# Reading an Interface: A Small Helical Binder on a Restriction Enzyme Subunit

The target is the restriction endonuclease subunit S from an actinomycete, possibly one domain of it. In type I restriction systems, this subunit recognizes the DNA sequence. The chosen site poses a mixed chemical problem: bulky, greasy side chains sit close to charged ones of both signs. A binder must cover the greasy surface while placing its own charges and polar groups where they meet suitable partners.

Everything below is computed, not measured: the structures are models, the outcomes are a model's judgment of each interface, and real binding remains untested.

Target sequence: MFGDPIDESSPWPQHYIKDFCELRIGPFGSSLHKQDYITGGHALVNPSHMAGRKIVPDNDLTISDSKYDEMETYHLKPGDIVLGRRGEIGRCAVVCEEGYLCGTGSMIVRPSAQCRPDYLQRVLSFPSFKDALESKAVGQTMKNLNAKIVGTTIVSLPSLDAQQEFAAFVQQADKLRFESGQDRCFQSPA

Starting design, a 65-residue minibinder: SVEDMTPKEKGELAIKLVEQLMSMFRKRKVPAQMALHQLNGFAAMPTLNPANLKEINEAIAEVRQ

Co-folded model of the target and the binder:
């Protein structure tokens, strides 16, 4: 089961996320000050900038080339998944272009070649997975994820062909179920 | 477009997608937990008629075996 310890009854290989993904928490808020933000620079991606499975940047919440270059550790790269770790825990999007910075309320999930980003984004969007993350999140006033919580979560990782077939299926199924006005993206329980 | 479909058409498409999912499951291309999540999503659709819902519940029962 997603979010549970290894399930030996599964016919699929079960893996801890840390075993096939690099995980990087976004920068501390003290690394970014109000005066660092400009219009039209490199956008930060926080949960509020994720709609469905896509990044919808705020053009007024961006940083300069110089500041961006300073913060290379937090660069989002195509194929990354950016995952919300504060506020809207479990929101996630696939990164499709360079130039974004992981926001302070987000973390980078960078899958290896054996894992398709579109497949993993769908798995991380499962309600049972989000529930598991929220139950492990720390803090009473504002829940927060860390790399250990996400990294020790179990995911089924079938062959790349099976990952592709499933991701394509979910994309088609979501168009049907999402139009009913319920959850987006993820966002199912629908 | 899905936006232009009647509830009956949406139900019929849902059943076709359920059949596709069950084919993947039986071929071991999709694990049981992931299949159940998808099936529960279809079963929750407000546009289903009772026959469609019965088919989806039968698929759920098969995956749970």
């Amino acid at each position: 089961m997603f979010g549970d310890p290894i399930d030996e009854s599964s016919p699929w290989p079960q893996h801890y996320i840390k075993d096939f993904c690099e995980l990087r928490i976004g920068p501390f808020g003290s690394s970014l000050h109000k005066q660092d933000y400009i219009t039209g620079g490199h956008a930060l991606v926080n949960p509020s900038h994720m709609a469905g499975r896509k990044i919808v940047p705020d053009n007024d919440l961006t940083i300069s080339d110089s500041k961006y270059d300073e913060m290379e550790t937090y660069h989002l790269k195509p194929g990354d998944i950016v995952l919300g770790r504060r506020g809207e825990i479990g929101r996630c999007a696939v990164v499709c272009e360079e130039g974004y910075l992981c926001g302070t309320g987000s973390m980078i999930v960078r899958p290896s070649a054996q894992c398709r980003p579109d497949y993993l984004q769908r798995v991380l969007s499962f309600p049972s997975f989000k529930d598991a993350l929220e139950s492990k999140a720390v803090g009473q006033t504002m829940k927060n994820l860390n790399a250990k919580i996400v990294g020790t979560t179990i995911v089924s990782l079938p062959s790349l062909d099976a990952q592709q077939e499933f991701a394509a299926f979910v994309q088609q199924a979501d168009k049907l179920r999402f139009e009913s006005g319920q959850d987006r993206c993820f966002q199912s329980p629908a | 477009s899905v936006e232009d479909m009647t509830p009956k058409e949406k139900g019929e498409l849902a059943i076709k997608l359920v059949e596709q999912l069950m084919s993947m499951f039986r071929k071991r291309k999709v694990p049981a937990q992931m299949a159940l999540h998808q099936l529960n999503g279809f079963a929750a659709m407000p546009t289903l008629n009772p026959a469609n819902l019965k088919e989806i519940n039968e698929a759920i029962a098969e995956v749970r075996q």

On the target, Phe126, Phe166, Phe169 and Leu176 supply much of the greasy surface. Arg122, Lys175 and Arg177 bring positive charge, Glu165 and Glu179 negative. The binder lays two helices across this surface, joined by a loop. This starting design is the first current lead.

## Helix 1 and the flanking loops

The first design carries E3I + L17M + L21W, and is predicted to bind far worse than the current lead. In the lead, binder Glu3 lies in the opening loop against target Glu179, a like charge. Leu17 and Leu21, on helix 1, cover Phe169, and Leu17 also reaches Gln172 and Ala173. The model finds no reliable placement for the new version, so its contacts cannot explain the drop or divide the blame.

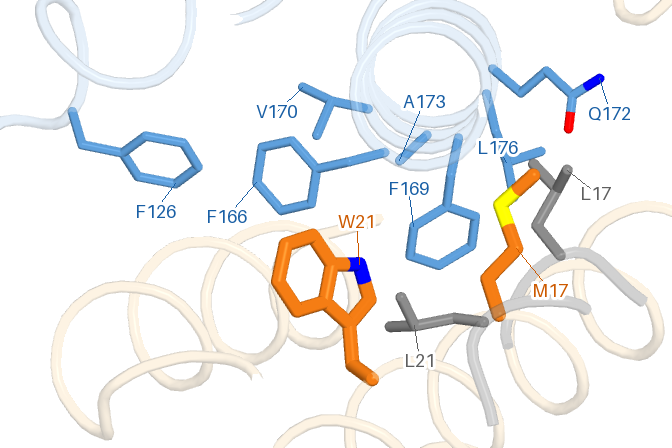
Close-up of L17M + L21W near target Phe169, Gln172 and Ala173, with old side chains gray, new ones orange and target residues blue. In every panel, a dashed line is a polar contact in that particular model; a bond that most other predictions lack is treated as absent in the text.

Next comes V2A + K10N + P31V, which underperforms the lead in silico by a large margin. Before the change, Val2 in the opening loop touches Lys175, Leu176 and Glu179, Lys10 on helix 1 lies along Leu176, and Pro31 in the connecting loop rests on Trp12. Again the modelled placement is too uncertain to show what replaces these contacts. The three substitutions remain entangled.

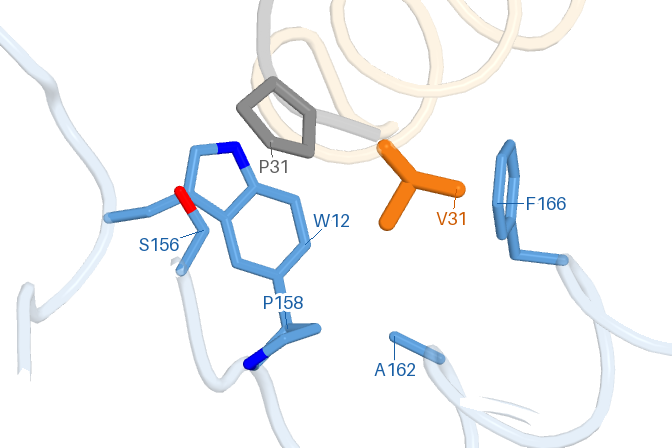
Close-up of P31V near target Trp12 and Phe166, with the variant laid onto the earlier design's pose.

## The connecting loop and the start of helix 2

Q33Y is a single substitution at the start of helix 2, and it is predicted to be tolerated, with no real change. Gln33 touches target Phe2; Tyr33 keeps that contact and adds Phe126. Meanwhile Val2 and Glu3 lose contact with Glu179, and Pro46 with Ser180. The added aromatic contact may simply be offset by these losses. The current lead keeps Gln33.

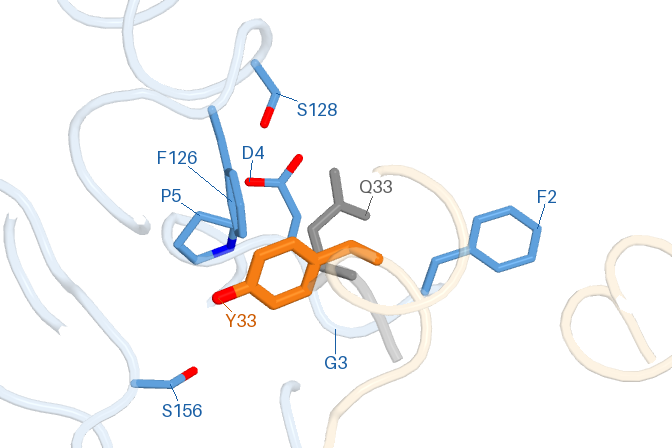
Close-up of Q33Y with target residues Phe2, Phe126 and Ser156.

R28K changes a loop residue just before helix 2, and it is predicted to be advantageous. Arg28 only grazes target Pro11 and Trp12, whereas Lys28 settles against Pro11. Since Glu3 and Pro46 also lose their contacts with Glu179 and Ser180, the contacts alone do not account for the gain. Lys28 is carried forward in the new lead.

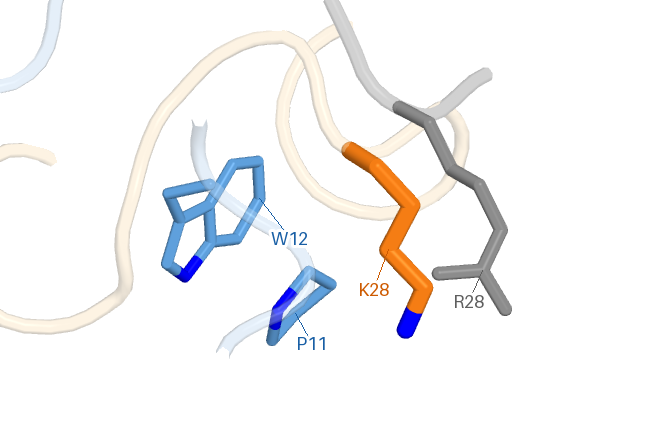
Close-up of R28K with target residues Pro11 and Trp12.

## Around Arg177 and the greasy surface beside it

G41E, near the end of helix 2, is predicted to bind worse than the current lead. Gly41 barely meets target Arg177; Glu41 forms a salt bridge with it, as opposite charges should. Yet Gln38 loses its hydrogen bonds to that arginine, from both backbone and side chain, and Phe42 no longer touches it. The new ion pair probably does not repay what it displaces. Gly41 stays.

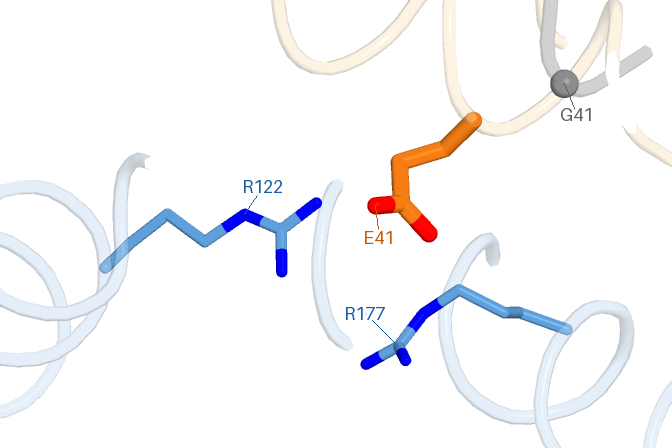
Close-up of G41E with target residues Arg122 and Arg177.

The combination L17R + V30W + P31Y is expected to hurt binding badly. Arg17 keeps Phe169 but loses Gln172 and Ala173. Val30, in the connecting loop, had covered Phe166; Trp30 finds no stable partner. Tyr31 keeps Trp12 and gains Ser156, but gives up Met1. The whole binder also shifts, costing Met24 its contact with Glu165 and Gln33 its contact with Met1. Putting a charge at greasy position 17 is a plausible contributor, though the three changes cannot be separated.

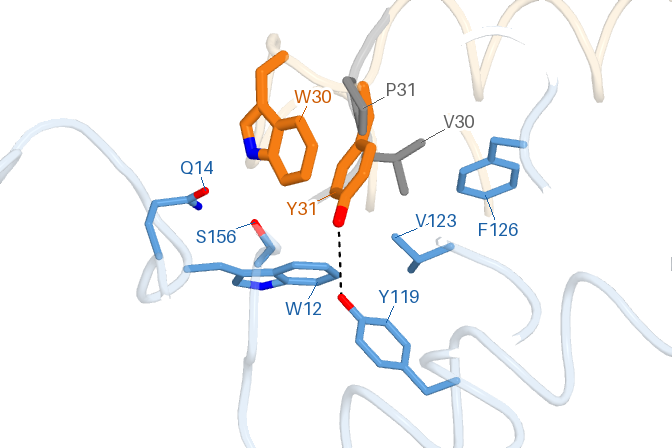
Close-up of V30W + P31Y near target Trp12, Phe126 and Ser156, with the old binder laid onto the new pose.

Q38E, midway along helix 2, performs about as well as the current lead in silico. Gln38 touches Phe169 and hydrogen-bonds to Arg177 through its backbone and side chain. Glu38 keeps the backbone bond, forms salt bridges with Arg122 and Arg177, and reaches Phe166 as well as Phe169. Met34 gains Val123, while Lys28 loses Pro11. The contacts do not show why new ion pairs bring no predicted gain. On this evidence, Gln38 remains in the lead.

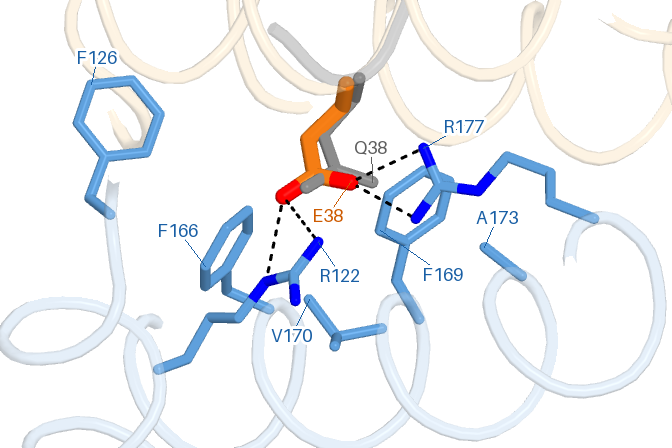
Close-up of Q38E with target residues Arg122, Phe166, Phe169 and Arg177.

With L13F + H37E + Q38E, the design is predicted to bind better than the current lead. On helix 1, Phe13 stays against Leu176, as Leu13 did. On helix 2, His37 had touched Phe126 and Pro127; Glu37 keeps Phe126 and hydrogen-bonds to Ser128, including its backbone. Glu38 makes the same salt bridges as before, and Lys28 again loses Pro11. Because Q38E alone changed little, the gain probably needs at least one of the other substitutions, but which one is unresolved. All three join Lys28 in the new lead.

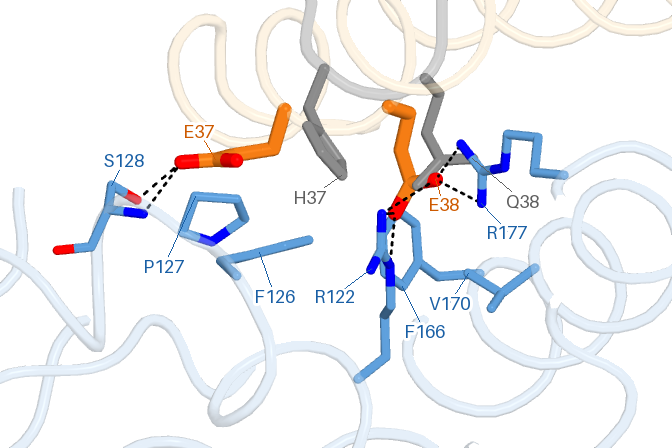
Close-up of H37E + Q38E with target residues Arg122, Phe126, Ser128 and Arg177.

## Ser128 and the neighboring aromatic patch

F13Y + E37R is predicted to be strongly damaging. Tyr13 stays on Leu176 and adds a hydrogen bond to Gln172. Arg37 still touches Phe126, but loses the bonds to Ser128 and comes near Arg122, another positive charge. Gln20 also loses Phe169. Charge repulsion at position 37 is a likely contributor, although Tyr13 changes at the same time. Phe13 and Glu37 are retained.

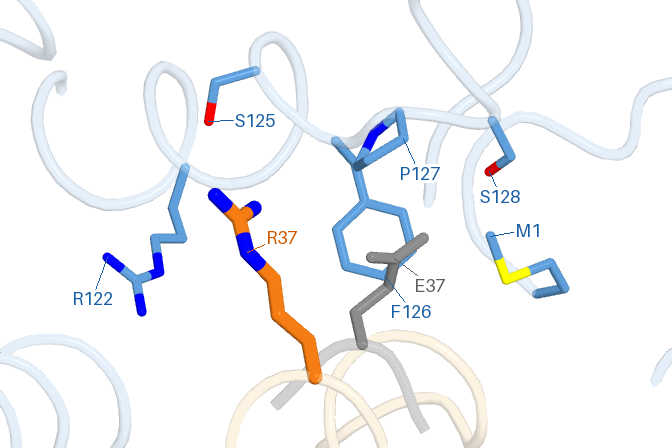
Close-up of E37R with target residues Arg122, Phe126 and Ser128.

The next design, M34F + E37A + M45F, falls far behind the lead in its predicted binding. Helix 2 residue Met34 covers Tyr119, Phe126 and Phe166; Phe34 gives up Tyr119 for Val123. Ala37 keeps Phe126 but has no polar group in its side chain to hold Ser128. In the loop after helix 2, Phe45 stays on Leu176 but leaves Arg177. Losing the Ser128 bonds may matter, but no substitution here is isolated.

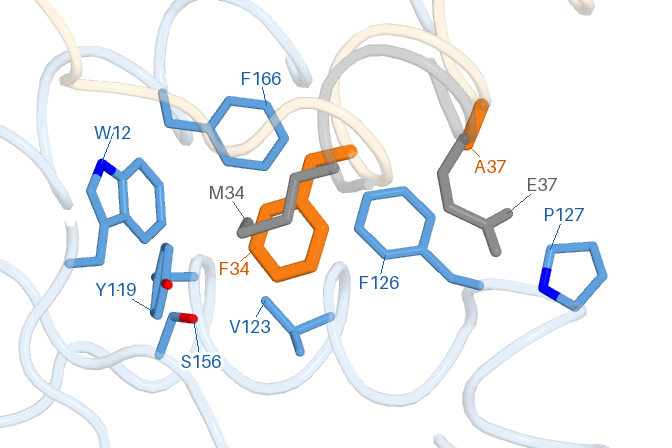
Close-up of M34F + E37A with target residues Tyr119, Val123, Phe126 and Phe166.

Q20L + E38F + G41E is also predicted to bind far worse. Leu20 keeps the contact Gln20 makes with Phe169 from helix 1. Phe38 spreads over Arg122, Phe126, Phe166, Phe169 and Val170, but cannot form the salt bridges of Glu38, and the backbone bond to Arg177 goes too. Glu41 now pairs with both arginines, while Val30 loses Phe166. Extra greasy contact probably does not replace the lost charge at 38, though the other two changes cloud the reading.

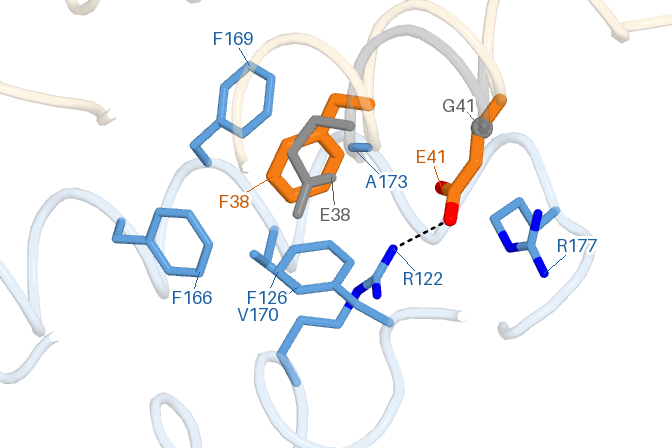
Close-up of E38F + G41E with target residues Arg122, Phe166, Phe169 and Arg177.

L21G, on helix 1, is predicted to leave binding about the same. Leu21 covers Phe169; Gly21, with no side chain, only grazes it, and Leu17 loses the same partner. These losses would suggest a penalty, so the contacts do not explain the flat result. Leu21 stays in the lead.

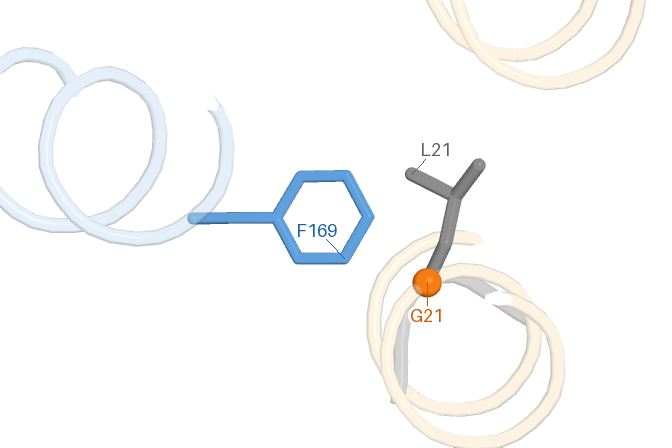
Close-up of L21G with target residue Phe169.

## The edge near Met1 and Phe2

Q33Y + G41E outperforms the current lead in silico. Gln33 has no stable target contact in this lead; Tyr33 covers Met1 and Phe2 and hydrogen-bonds to Ser156. Glu41 now rests against Arg177, and Met34 gains Val123. Tyrosine's mix of aromatic surface and polar group plausibly suits this edge. Alone, in earlier leads, Q33Y was neutral and G41E harmful, so the benefit may depend on the pairing or on the changed background. Both are carried forward.

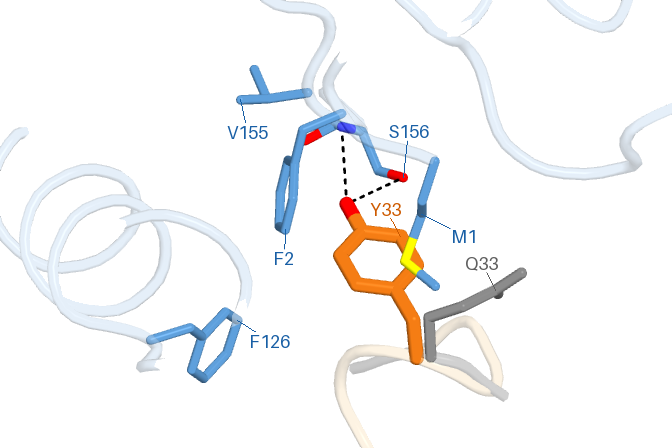
Close-up of Q33Y with target residues Met1, Phe2 and Ser156.

A14L + Y33A + E38R is expected to hurt severely. On helix 1, Leu14 gains firm contact with Leu176, which Ala14 only brushes. Ala33 loses Met1, Phe2 and Ser156, merely grazing Asp7. Arg38 keeps Phe166 and Phe169 and adds Phe126, but has the wrong charge for salt bridges with Arg122 and Arg177. Elsewhere, Phe13 gains Gln172 and Leu17 gains Leu176, while Lys10 loses Leu176 and Met34 loses Val123. The charge reversal at 38 is a reasonable suspect, not an isolated cause.

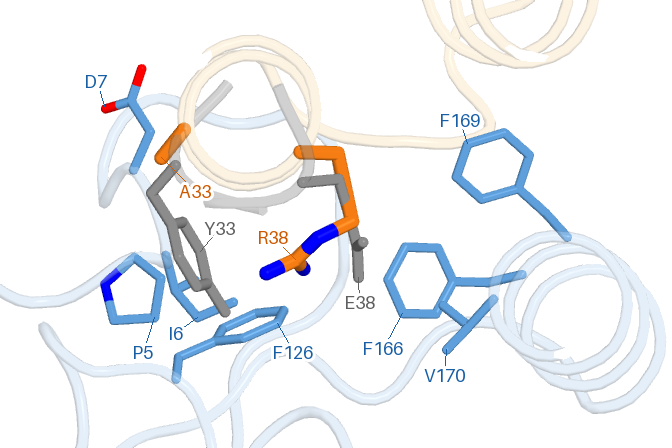
Close-up of Y33A + E38R with target residues Asp7, Phe126, Phe166 and Phe169.

F13H + A14V + Q20N, all on helix 1, is predicted to be tolerated as a set. His13 stays on Leu176, Val14 grazes it as Ala14 did, and Asn20 only brushes Phe169. Lys10 loses Leu176, but Leu17 gains it; Glu38 regains its backbone bond to Arg177, and Phe42 touches that arginine. These gains may balance the losses. None of the three substitutions is kept.

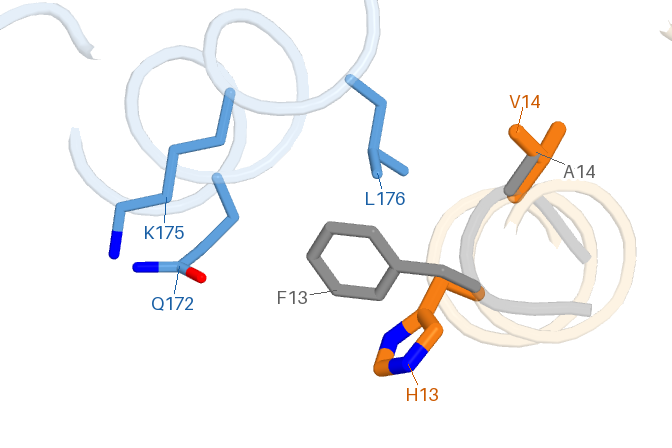
Close-up of F13H + A14V with target residues Gln172, Lys175 and Leu176.

## Helix 2 against Phe169, and back to the loop

E37M + F42H is predicted to bind worse than the lead. Met37 touches Phe126 and Ser128 but loses the hydrogen bonds Glu37 made to Ser128. Near the end of helix 2, His42 gains a hydrogen bond to Arg177 and loses Phe42's contacts with Phe169 and Ala173. Glu38 regains its backbone bond to Arg177, and Met45 touches it. Trading Glu37's polar bonds for greasy contact may cost binding, but the change at 42 could contribute.

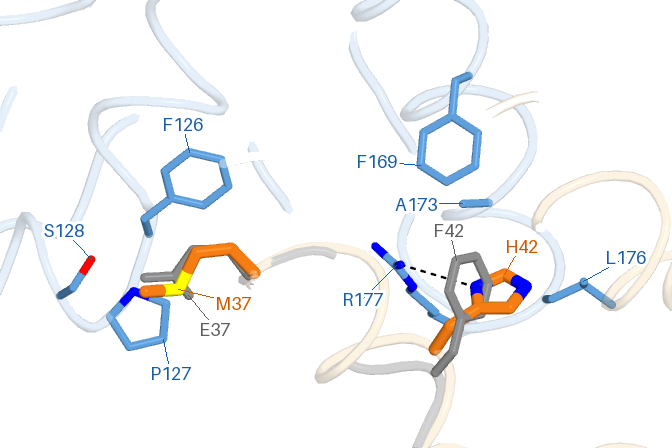
Close-up of E37M + F42H with target residues Phe126, Ser128, Phe169 and Arg177.

F42L alone is predicted to make little difference. Leu42 only skims Phe169 and loses Ala173, both of which Phe42 covers. Its smaller, still greasy side chain is apparently sufficient here. The lead keeps Phe42.

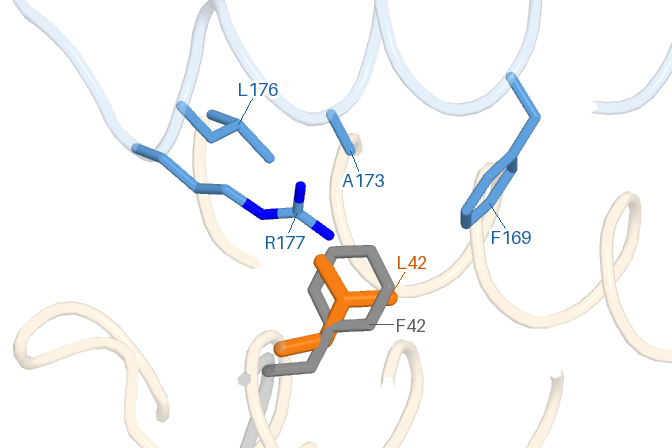
Close-up of F42L with target residues Phe169 and Ala173.

F13Y + V30F + P31V is predicted to be severely damaging. Yet Tyr13 stays on Leu176, Phe30 on Phe166 and Val31 on Trp12, just as the old residues did. Only Tyr33's contact with Met1 and Met34's with Val123 disappear. Such modest changes do not explain so large a drop, and the lead stands.

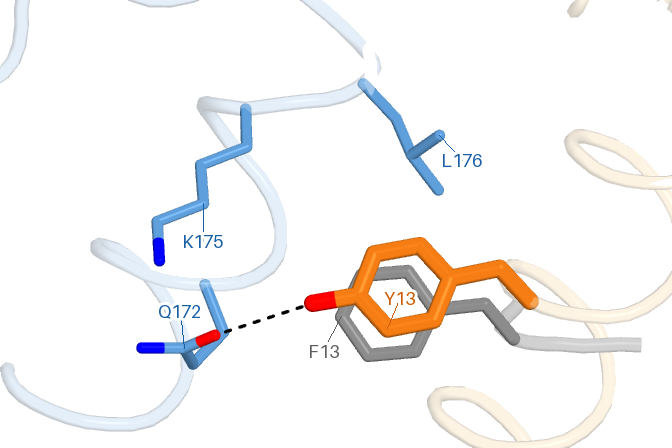
Close-up of F13Y with target residues Gln172, Lys175 and Leu176.

The best design overall is therefore the one that added Q33Y + G41E. Relative to the start it carries R28K, L13F, H37E, Q38E, Q33Y and G41E, and it is predicted to bind far better.

Final design: SVEDMTPKEKGEFAIKLVEQLMSMFRKKKVPAYMALEELNEFAAMPTLNPANLKEINEAIAEVRQ

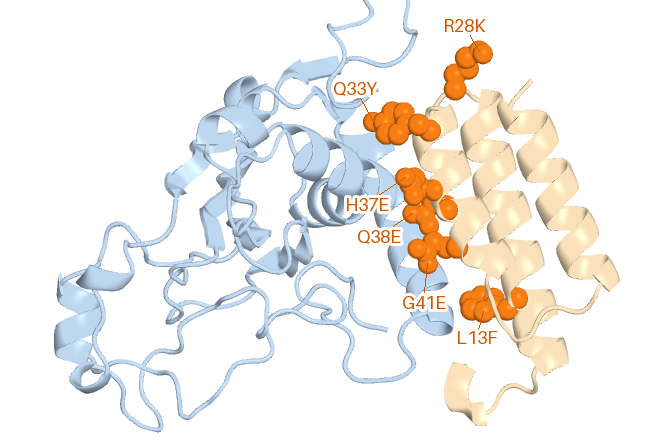
The whole final complex, with the target pale blue, the binder pale orange and side chains that differ from the start shown as orange spheres.

## What this target wants from a binder

The predictions favor a greasy core with well-placed polar groups around it. On helix 1, Leu17, Leu21 and Met24 cover Phe169, while Phe13 meets Leu176. Leu17 is best kept greasy, though its replacements were tested only in damaging sets. Position 21 tolerates glycine, and 42 accepts leucine as well as phenylalanine, so not every greasy contact appears critical.

On helix 2, the predictions favor glutamate at 37, facing Ser128, and at 38, facing Arg122 and Arg177. Arginine, alanine and methionine at 37 all appeared in weaker designs, as did phenylalanine and arginine at 38, always alongside other changes. Glutamine at 38 performed about as well as glutamate when tested alone. Tyrosine at 33 suits the Met1, Phe2 and Ser156 edge, at least alongside Glu41; glutamate at 41 looks dependent on its surroundings.

In the connecting loop, lysine at 28 is favored by a direct test. Lys29 pairs with Glu165, while Val30 and Pro31 cover Phe166 and Trp12. Every design altering Pro31 was predicted to do far worse, but never through that change alone, so caution is wiser than certainty. Above all, the predictions advise against placing positive charge beside Arg122 and Arg177, and against assuming that a new contact will outweigh those it disturbs.